The target was a bacterial HEPN domain-containing protein.

Target sequence: MLGVKGYSSDYIAACRARIEAGLAAYHAAVDTTQPAAKAFETSYFNAMVLLLDYAFVHRLRTVEGKDGNALNEVRVICQSLLEHGGVMTADKAIKLVPEKSVLKYAYGSEIQVSEADFGLIRDAFFAEIERKFSSGD

Starting nanobody, numbered sequentially along the chain: EVQLVESGGGLVQPGRSLTLSCAASGFDIILDLMGWYRQAPGKQRELVAAIILIYTALADSVKGRFTISRDNAKNSIYLQMNSLRPEDTALYYCARIGFGAGGTADVWGQGTQVTVSS

Folding the sequences together gives this model.
Amino acid sequence: MLGVKGYSSDYIAACRARIEAGLAAYHAAVDTTQPAAKAFETSYFNAMVLLLDYAFVHRLRTVEGKDGNALNEVRVICQSLLEHGGVMTADKAIKLVPEKSVLKYAYGSEIQVSEADFGLIRDAFFAEIERKFSSGD
Amino acid sequence: EVQLVESGGGLVQPGRSLTLSCAASGFDIILDLMGWYRQAPGKQRELVAAIILIYTALADSVKGRFTISRDNAKNSIYLQMNSLRPEDTALYYCARIGFGAGGTADVWGQGTQVTVSS
Repeated sequence: MLGVKGYSSDYIAACRARIEAGLAAYHAAVDTTQPAAKAFETSYFNAMVLLLDYAFVHRLRTVEGKDGNALNEVRVICQSLLEHGGVMTADKAIKLVPEKSVLKYAYGSEIQVSEADFGLIRDAFFAEIERKFSSGD
Repeated sequence: EVQLVESGGGLVQPGRSLTLSCAASGFDIILDLMGWYRQAPGKQRELVAAIILIYTALADSVKGRFTISRDNAKNSIYLQMNSLRPEDTALYYCARIGFGAGGTADVWGQGTQVTVSS
């Protein structure tokens, strides 16, 4: 499938459910009392941002925009994780200003998504998906 | 119908290797947290390995000996078990994790028996 201008409400709901299942599984499987749990938290929630992006990977760039919105922020984080060794790296085509972004990750910093950060970006991302990519039922 | 089907179990000698396979049907595993559990006689079922996208996690008891992997084209996950020990003897289950009560698994295979004995 090439780029899409909208996603059905059923698809968006299924993706939300999948993301929530990932959070629930983390809590069921991870012993947060262990010192190493913090390092695993970063690996797990970096993966959850990649998952979030992947679920909507066909979103059409012209509908997404380039004004530094939450869809752009997830895209830049994922590009940084996959293409720049996990170092937050600007995309020349996107006006993402860290001070105004959801997570405020500075360019040049190592991306370390906490559970709390994931909750924030998940909510902002889905809000923007619903605003820009709802096709109506 | 969502299904998980395990294969690859058997009787092996200590120090040997086995590869378990789990084929999924009725859903695409690429976006899901998937894992392997095992249940030894008289013990609770325990998570052995989990995989989500490019990230994996292993139980401390199998770290360095077991590896979990995924083949998206075959919609399957695998558990490579090396340097097997008698204490690895268990019924091994493939599962989709997170949709069950309290974040537990909601889809299970029937299990494949691994027995490590001389």

All structures and outcomes here were computed, and none was confirmed by experiment.

The first candidate changed the binder's I to M at position 54, F to E at 99 and T to S at 104. Next to the starting design, which served as the reference, it was predicted to bind worse. The sharpest chemical shift put an acid in place of a CDR3 ring, but neither design had a reliable placement on the target to explain the result.

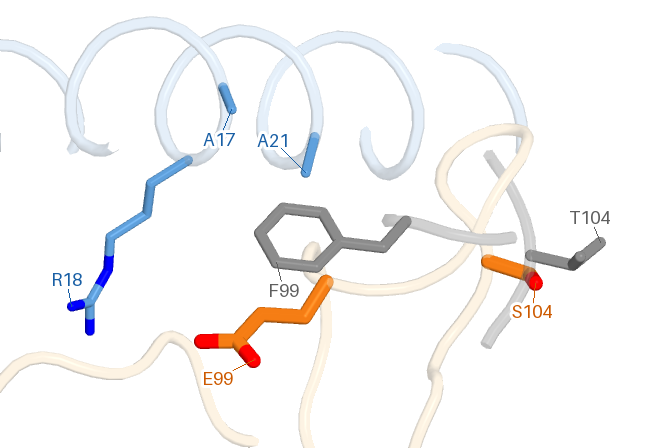
F to E at 99 and T to S at 104, with old side chains gray, new ones orange and target residues A17, R18 and A21 blue. Here and below, any dashes link polar atoms that lie close in one sampled model; the text goes by what most predictions agree on, which may be fewer bonds.

Predicted affinity following Y to R at position 55 and A to L at 57 turned out lower. CDR2 traded an aromatic ring for a positive charge and gained bulk nearby. With the binding geometry uncertain, neither change could be singled out.

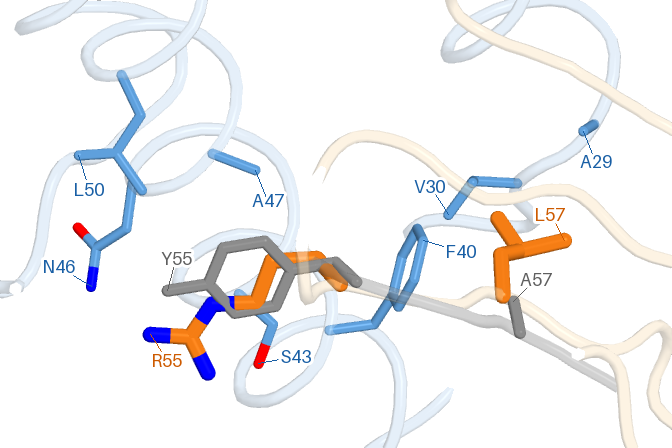
Y to R at 55 and A to L at 57, with target V30, F40, S43 and A47.

With I to R at position 30 and G to A at 98, the binder was modelled as binding less tightly. These added charge to CDR1 and removed a flexible glycine from CDR3, though no dependable contacts showed whether either mattered.

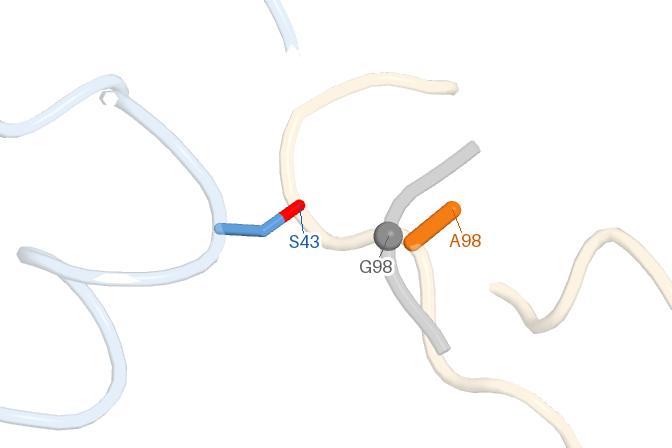
G to A at 98 near target S43, with the old binder overlaid on the new pose.

Applied to the reference, L to Q at position 33, F to M at 99 and G to N at 103 disfavored predicted binding. Glutamine made a hydrophobic CDR1 site polar, a possible cost that could not be separated from the two CDR3 changes.

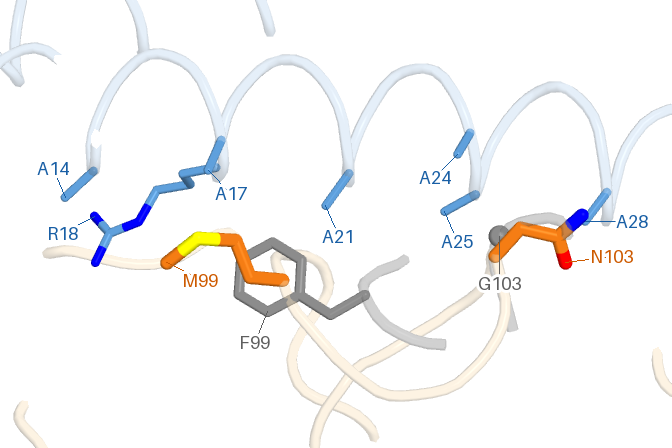
F to M at 99 and G to N at 103, with target R18, A21, A24 and A28.

The candidate with I to R at position 54 and G to S at 102 was predicted to bind worse than the reference. CDR2 and CDR3 both became more polar, and the binder still had no settled position on the target.

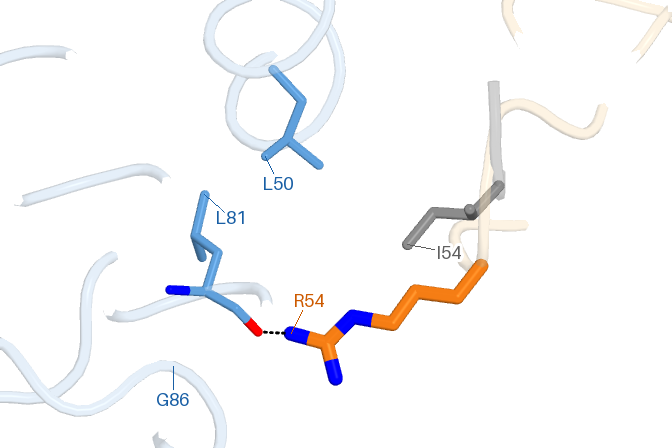
I to R at 54, with target L50, L81 and G86.

After L to Y at position 53 and I to P at 54, computed affinity came out lower. A larger ring beside a backbone-restricting proline may have reshaped CDR2, but the structures were too uncertain to confirm this.

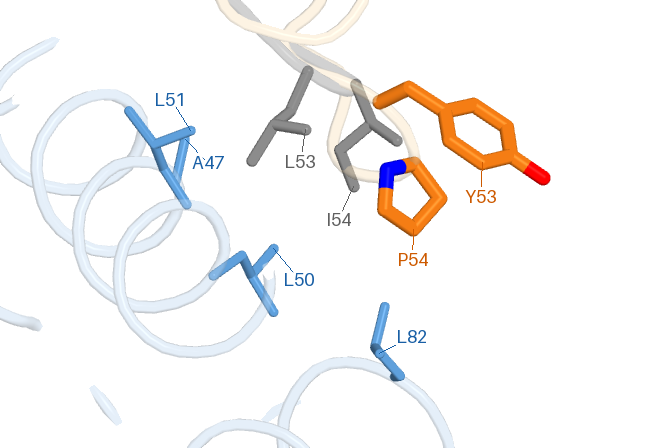
L to Y at 53 and I to P at 54, with target A47, L50, L51 and L82.

With G to M at position 102 and G to D at 103, the binder was expected to bind about as tightly as before. CDR3 gave up two glycines at little apparent cost, yet its placement remained unresolved, and the changes were not kept.

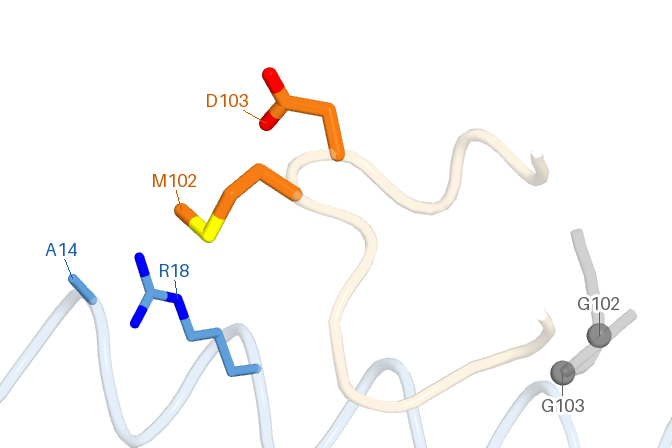
G to M at 102 and G to D at 103 near target A14 and R18, with the old binder overlaid on the new pose.

Changing I to V at position 52 and L to Y at 53 disfavored modelled binding. One CDR2 side chain shrank while its neighbor grew and gained a hydroxyl. There were no trustworthy contacts to account for the decline.

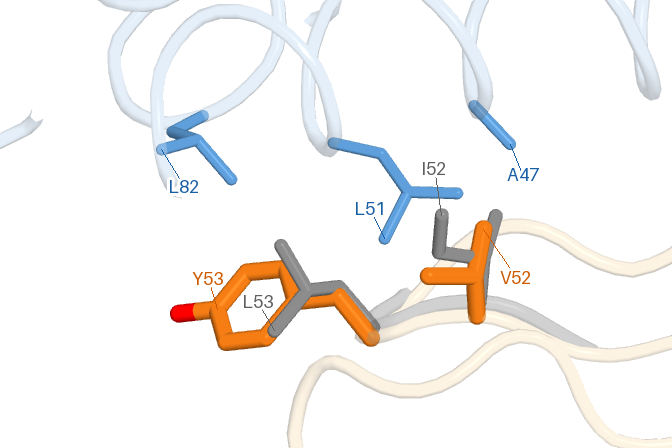
I to V at 52 and L to Y at 53 near target A47, L51 and L82, with the old binder overlaid on the new pose.

Next to the reference, the candidate carrying Y to M at position 55, T to M at 56 and G to I at 98 was predicted to bind worse. These hydrophobic side chains in CDR2 and CDR3 produced no clear binding mode, and the starting design remained the reference.

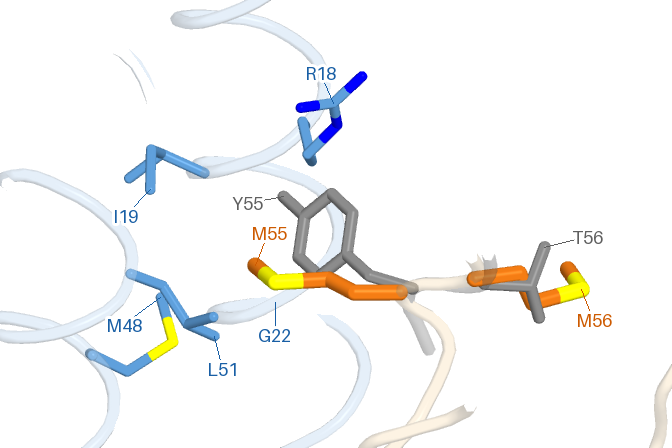
Y to M at 55 and T to M at 56 near target I19, M48 and L51, with the old binder overlaid on the new pose.

Predicted affinity following A to Y at position 57 and F to E at 99 turned out higher. The binder now had a well-defined placement, with Y57 in CDR2 resting against target A36 and F40, and E99 in CDR3 against target A24. Tyrosine can reach across a gap that alanine cannot, offering a broad face to a methyl group and another ring. Since E99 had also appeared in the unsuccessful first candidate, Y57 seemed the likelier contributor, although neither was tested alone. This candidate became the reference.

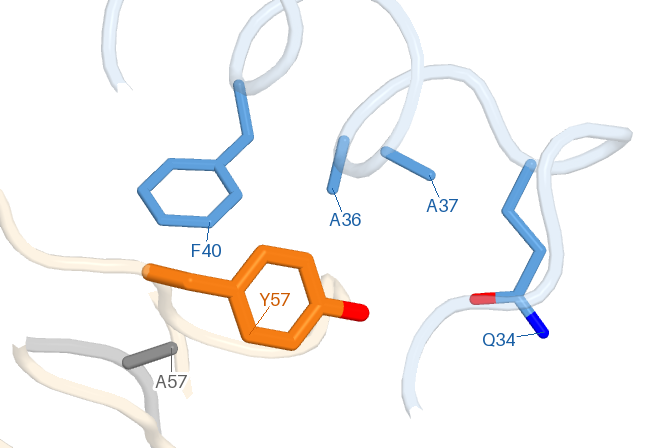
A to Y at 57, with target Q34, A36, A37 and F40.

With L to W at position 53 and Y to T at 57, the binder was predicted to bind far less tightly. Its L53 had nestled against A47, L50 and L51 on a target helix, while Y57 had covered target A36 and F40. The candidate no longer had a reliable placement. Tryptophan may have been too bulky for the first patch, or threonine too short for the second.

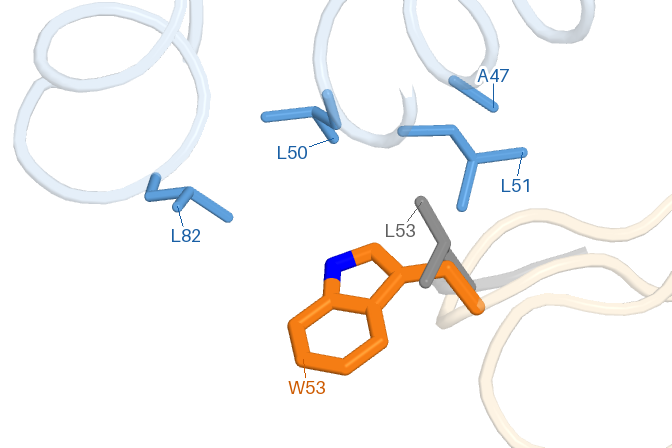
L to W at 53, overlaid on the earlier pose beside target A47, L50, L51 and L82.

Applied to the reference, L to Y at position 31, Y to T at 55 and Y to M at 57 disfavored predicted binding. In CDR1, L31 had touched target R18, L51 and Y54, while Y55 in CDR2 had lain along target S43, N46, A47 and L50. The new geometry was uncertain. Removing both CDR2 rings plausibly reduced the surface buried, though the larger residue at 31 could also have interfered.

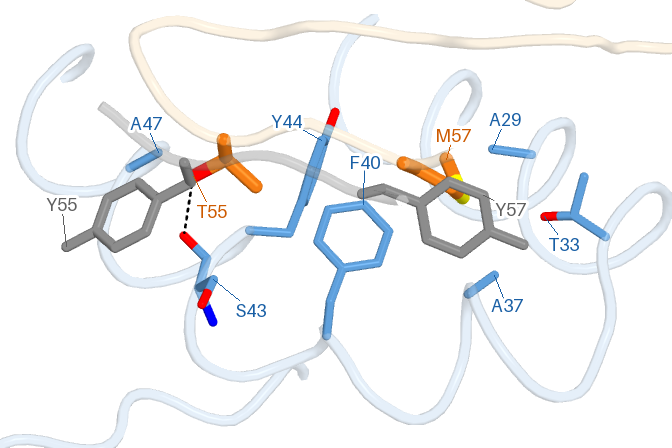
Y to T at 55 and Y to M at 57, with target A37, F40, S43 and A47.

Compared with the reference, the candidate with L to F at position 33 and L to S at 58 was predicted to bind far better. In CDR1, L33 had contacted target A25 and Y44. F33 kept both and also reached A29 and F40, suggesting that its ring filled the space between small alanines and aromatic side chains more completely. In CDR2, L58 had made no steady contact, and S58 only grazed target A36.

Contacts shifted elsewhere too. Binder Y57 gained target V30, and framework D60 settled against target P35 and hydrogen-bonded to the backbone of A36. Target R18 lost its contact with binder L31 and its salt bridge with binder D32, while binder T104 loosened from target A28. The contacts pointed toward F33, but S58 may have helped the binder reseat. Both changes entered the reference.

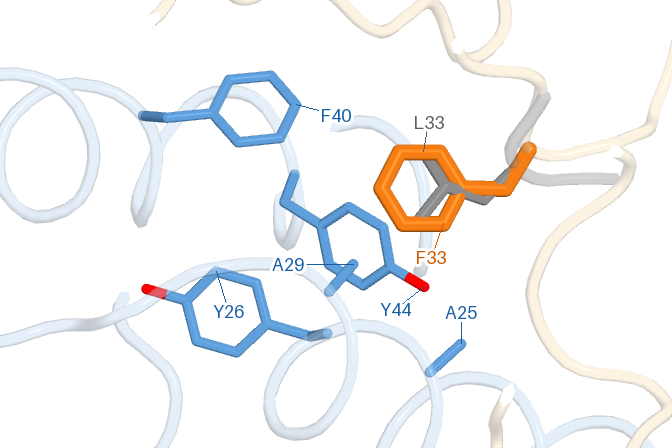
L to F at 33, with target A25, A29, F40 and Y44.

Computed affinity after D to T at position 28 and Y to L at 57 came out far lower. Binder D28 in CDR1 had no stable partner, whereas Y57 had spanned target V30, A36, A37 and F40. The candidate could not be placed reliably. Leucine probably lacked the reach and flat shape for this patch, despite being hydrophobic.

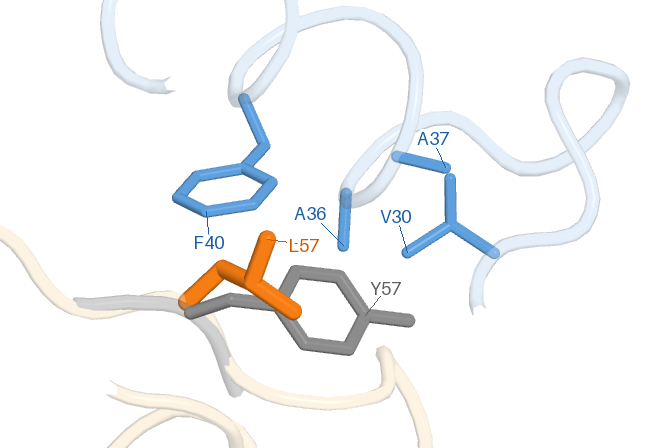
Y to L at 57, overlaid on the earlier pose beside target V30, A36, A37 and F40.

With I to S at position 30 and I to R at 54, the binder was modelled as binding far less tightly. Neither isoleucine had consistently touched the target, so lost contacts did not explain why the placement became uncertain. They may have supported the binder's own loops, or arginine may have brought a charge too near the target's leucines.

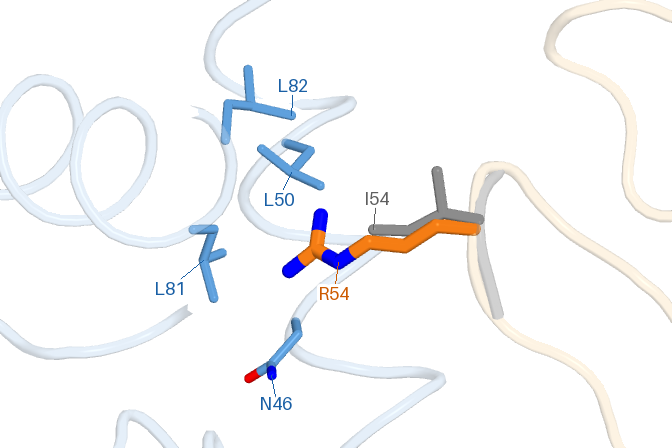
I to R at 54, overlaid on the earlier pose beside target N46, L50, L81 and L82.

Introducing F to I at position 33, G to P at 102 and T to V at 104 strongly disfavored predicted binding. F33 had bridged target A25, A29, F40 and Y44, whereas G102 had only brushed target A24 and A28, and T104 only A28. No clear binding mode survived. The smaller, branched isoleucine may have left a gap, and proline may have distorted CDR3.

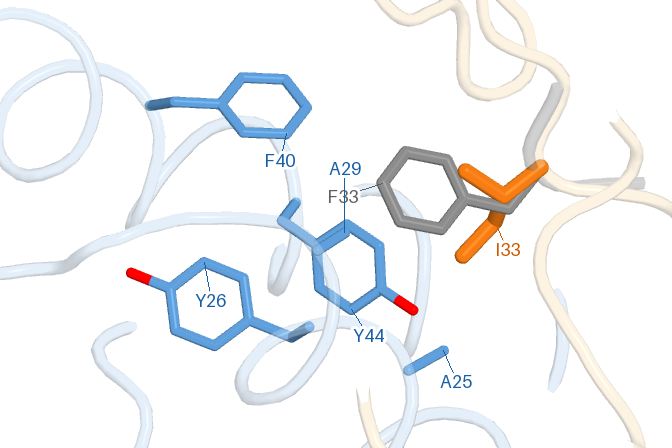
F to I at 33, overlaid on the earlier pose beside target A25, A29, F40 and Y44.

Next to the reference, the candidate with L to F at position 53, T to N at 56 and Y to F at 57 was predicted to bind far worse. L53 and Y57 had both been well engaged, while T56 had merely skimmed target F40, and the new contacts were unresolved. Keeping a ring at 57 was not enough in this combination. The tyrosine hydroxyl may have mattered, but F53 could equally have crowded target A47, L50 and L51.

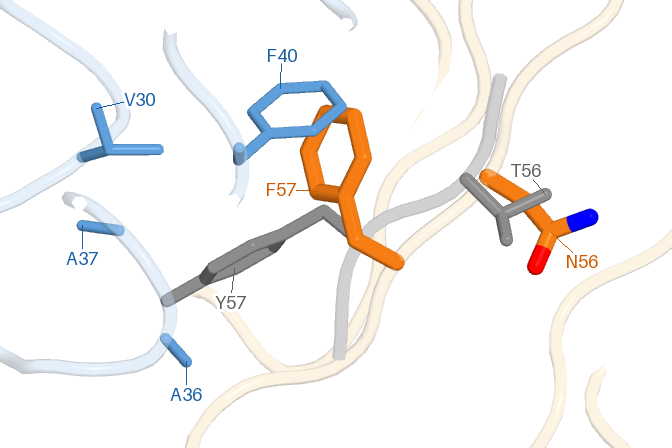
Y to F at 57 and T to N at 56, overlaid on the earlier pose beside target V30, A36 and F40.

Predicted affinity following D to T at position 28, I to M at 54 and A to P at 101 turned out higher. Unlike I54, M54 made steady contact with target L50, perhaps because its unbranched chain reached farther. Positions 28 and 101 had no lasting target contact before or after, though they may have influenced loop shape. M54 and T28 had each appeared in a losing candidate, a reminder that a group's outcome need not apply to each member. All three changes were kept.

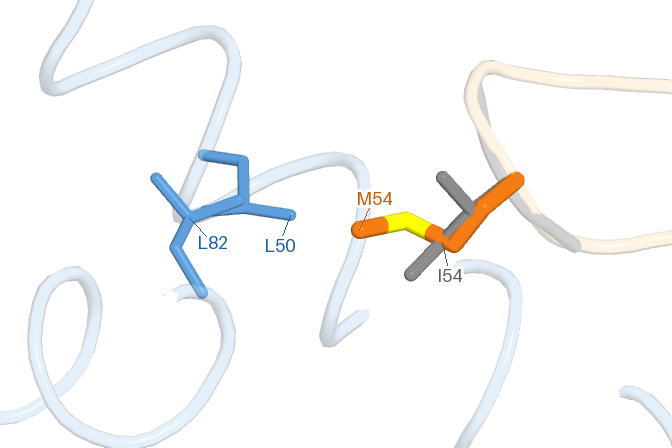
I to M at 54, with target L50 and L82.

This last candidate was the best overall and was predicted to bind far better than the start. It carried T28, F33, M54, Y57, S58, E99 and P101.

Final sequence: EVQLVESGGGLVQPGRSLTLSCAASGFTIILDFMGWYRQAPGKQRELVAAIILMYTYSADSVKGRFTISRDNAKNSIYLQMNSLRPEDTALYYCARIGEGPGGTADVWGQGTQVTVSS

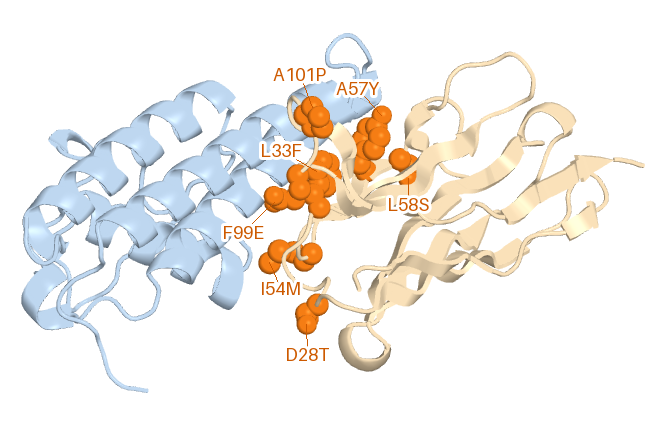
The final complex, with the target pale blue, the binder pale orange and side chains that differ from the start as orange spheres.

The predictions favored a binder that covered the target's largely hydrophobic helical surface, mainly through CDR1 and CDR2. They preferred phenylalanine at 33 and tyrosine at 57, both meeting target F40 and nearby alanines, with Y55 lying along target S43, N46 and A47. The binder's nonpolar L31, I52, L53 and M54 covered the patch around target A47, L50 and L51. Binder L47 and I97 added packing against target A29, and D60 supplied a hydrogen bond to the target backbone.

The predictions went against candidates with nonaromatic replacements at 33, 55 or 57, rings at 53, or arginine or proline at 54. Because changes always came in groups, these preferences remained inferences, but together they favored hydrophobic side chains closely matched in size and shape to each patch.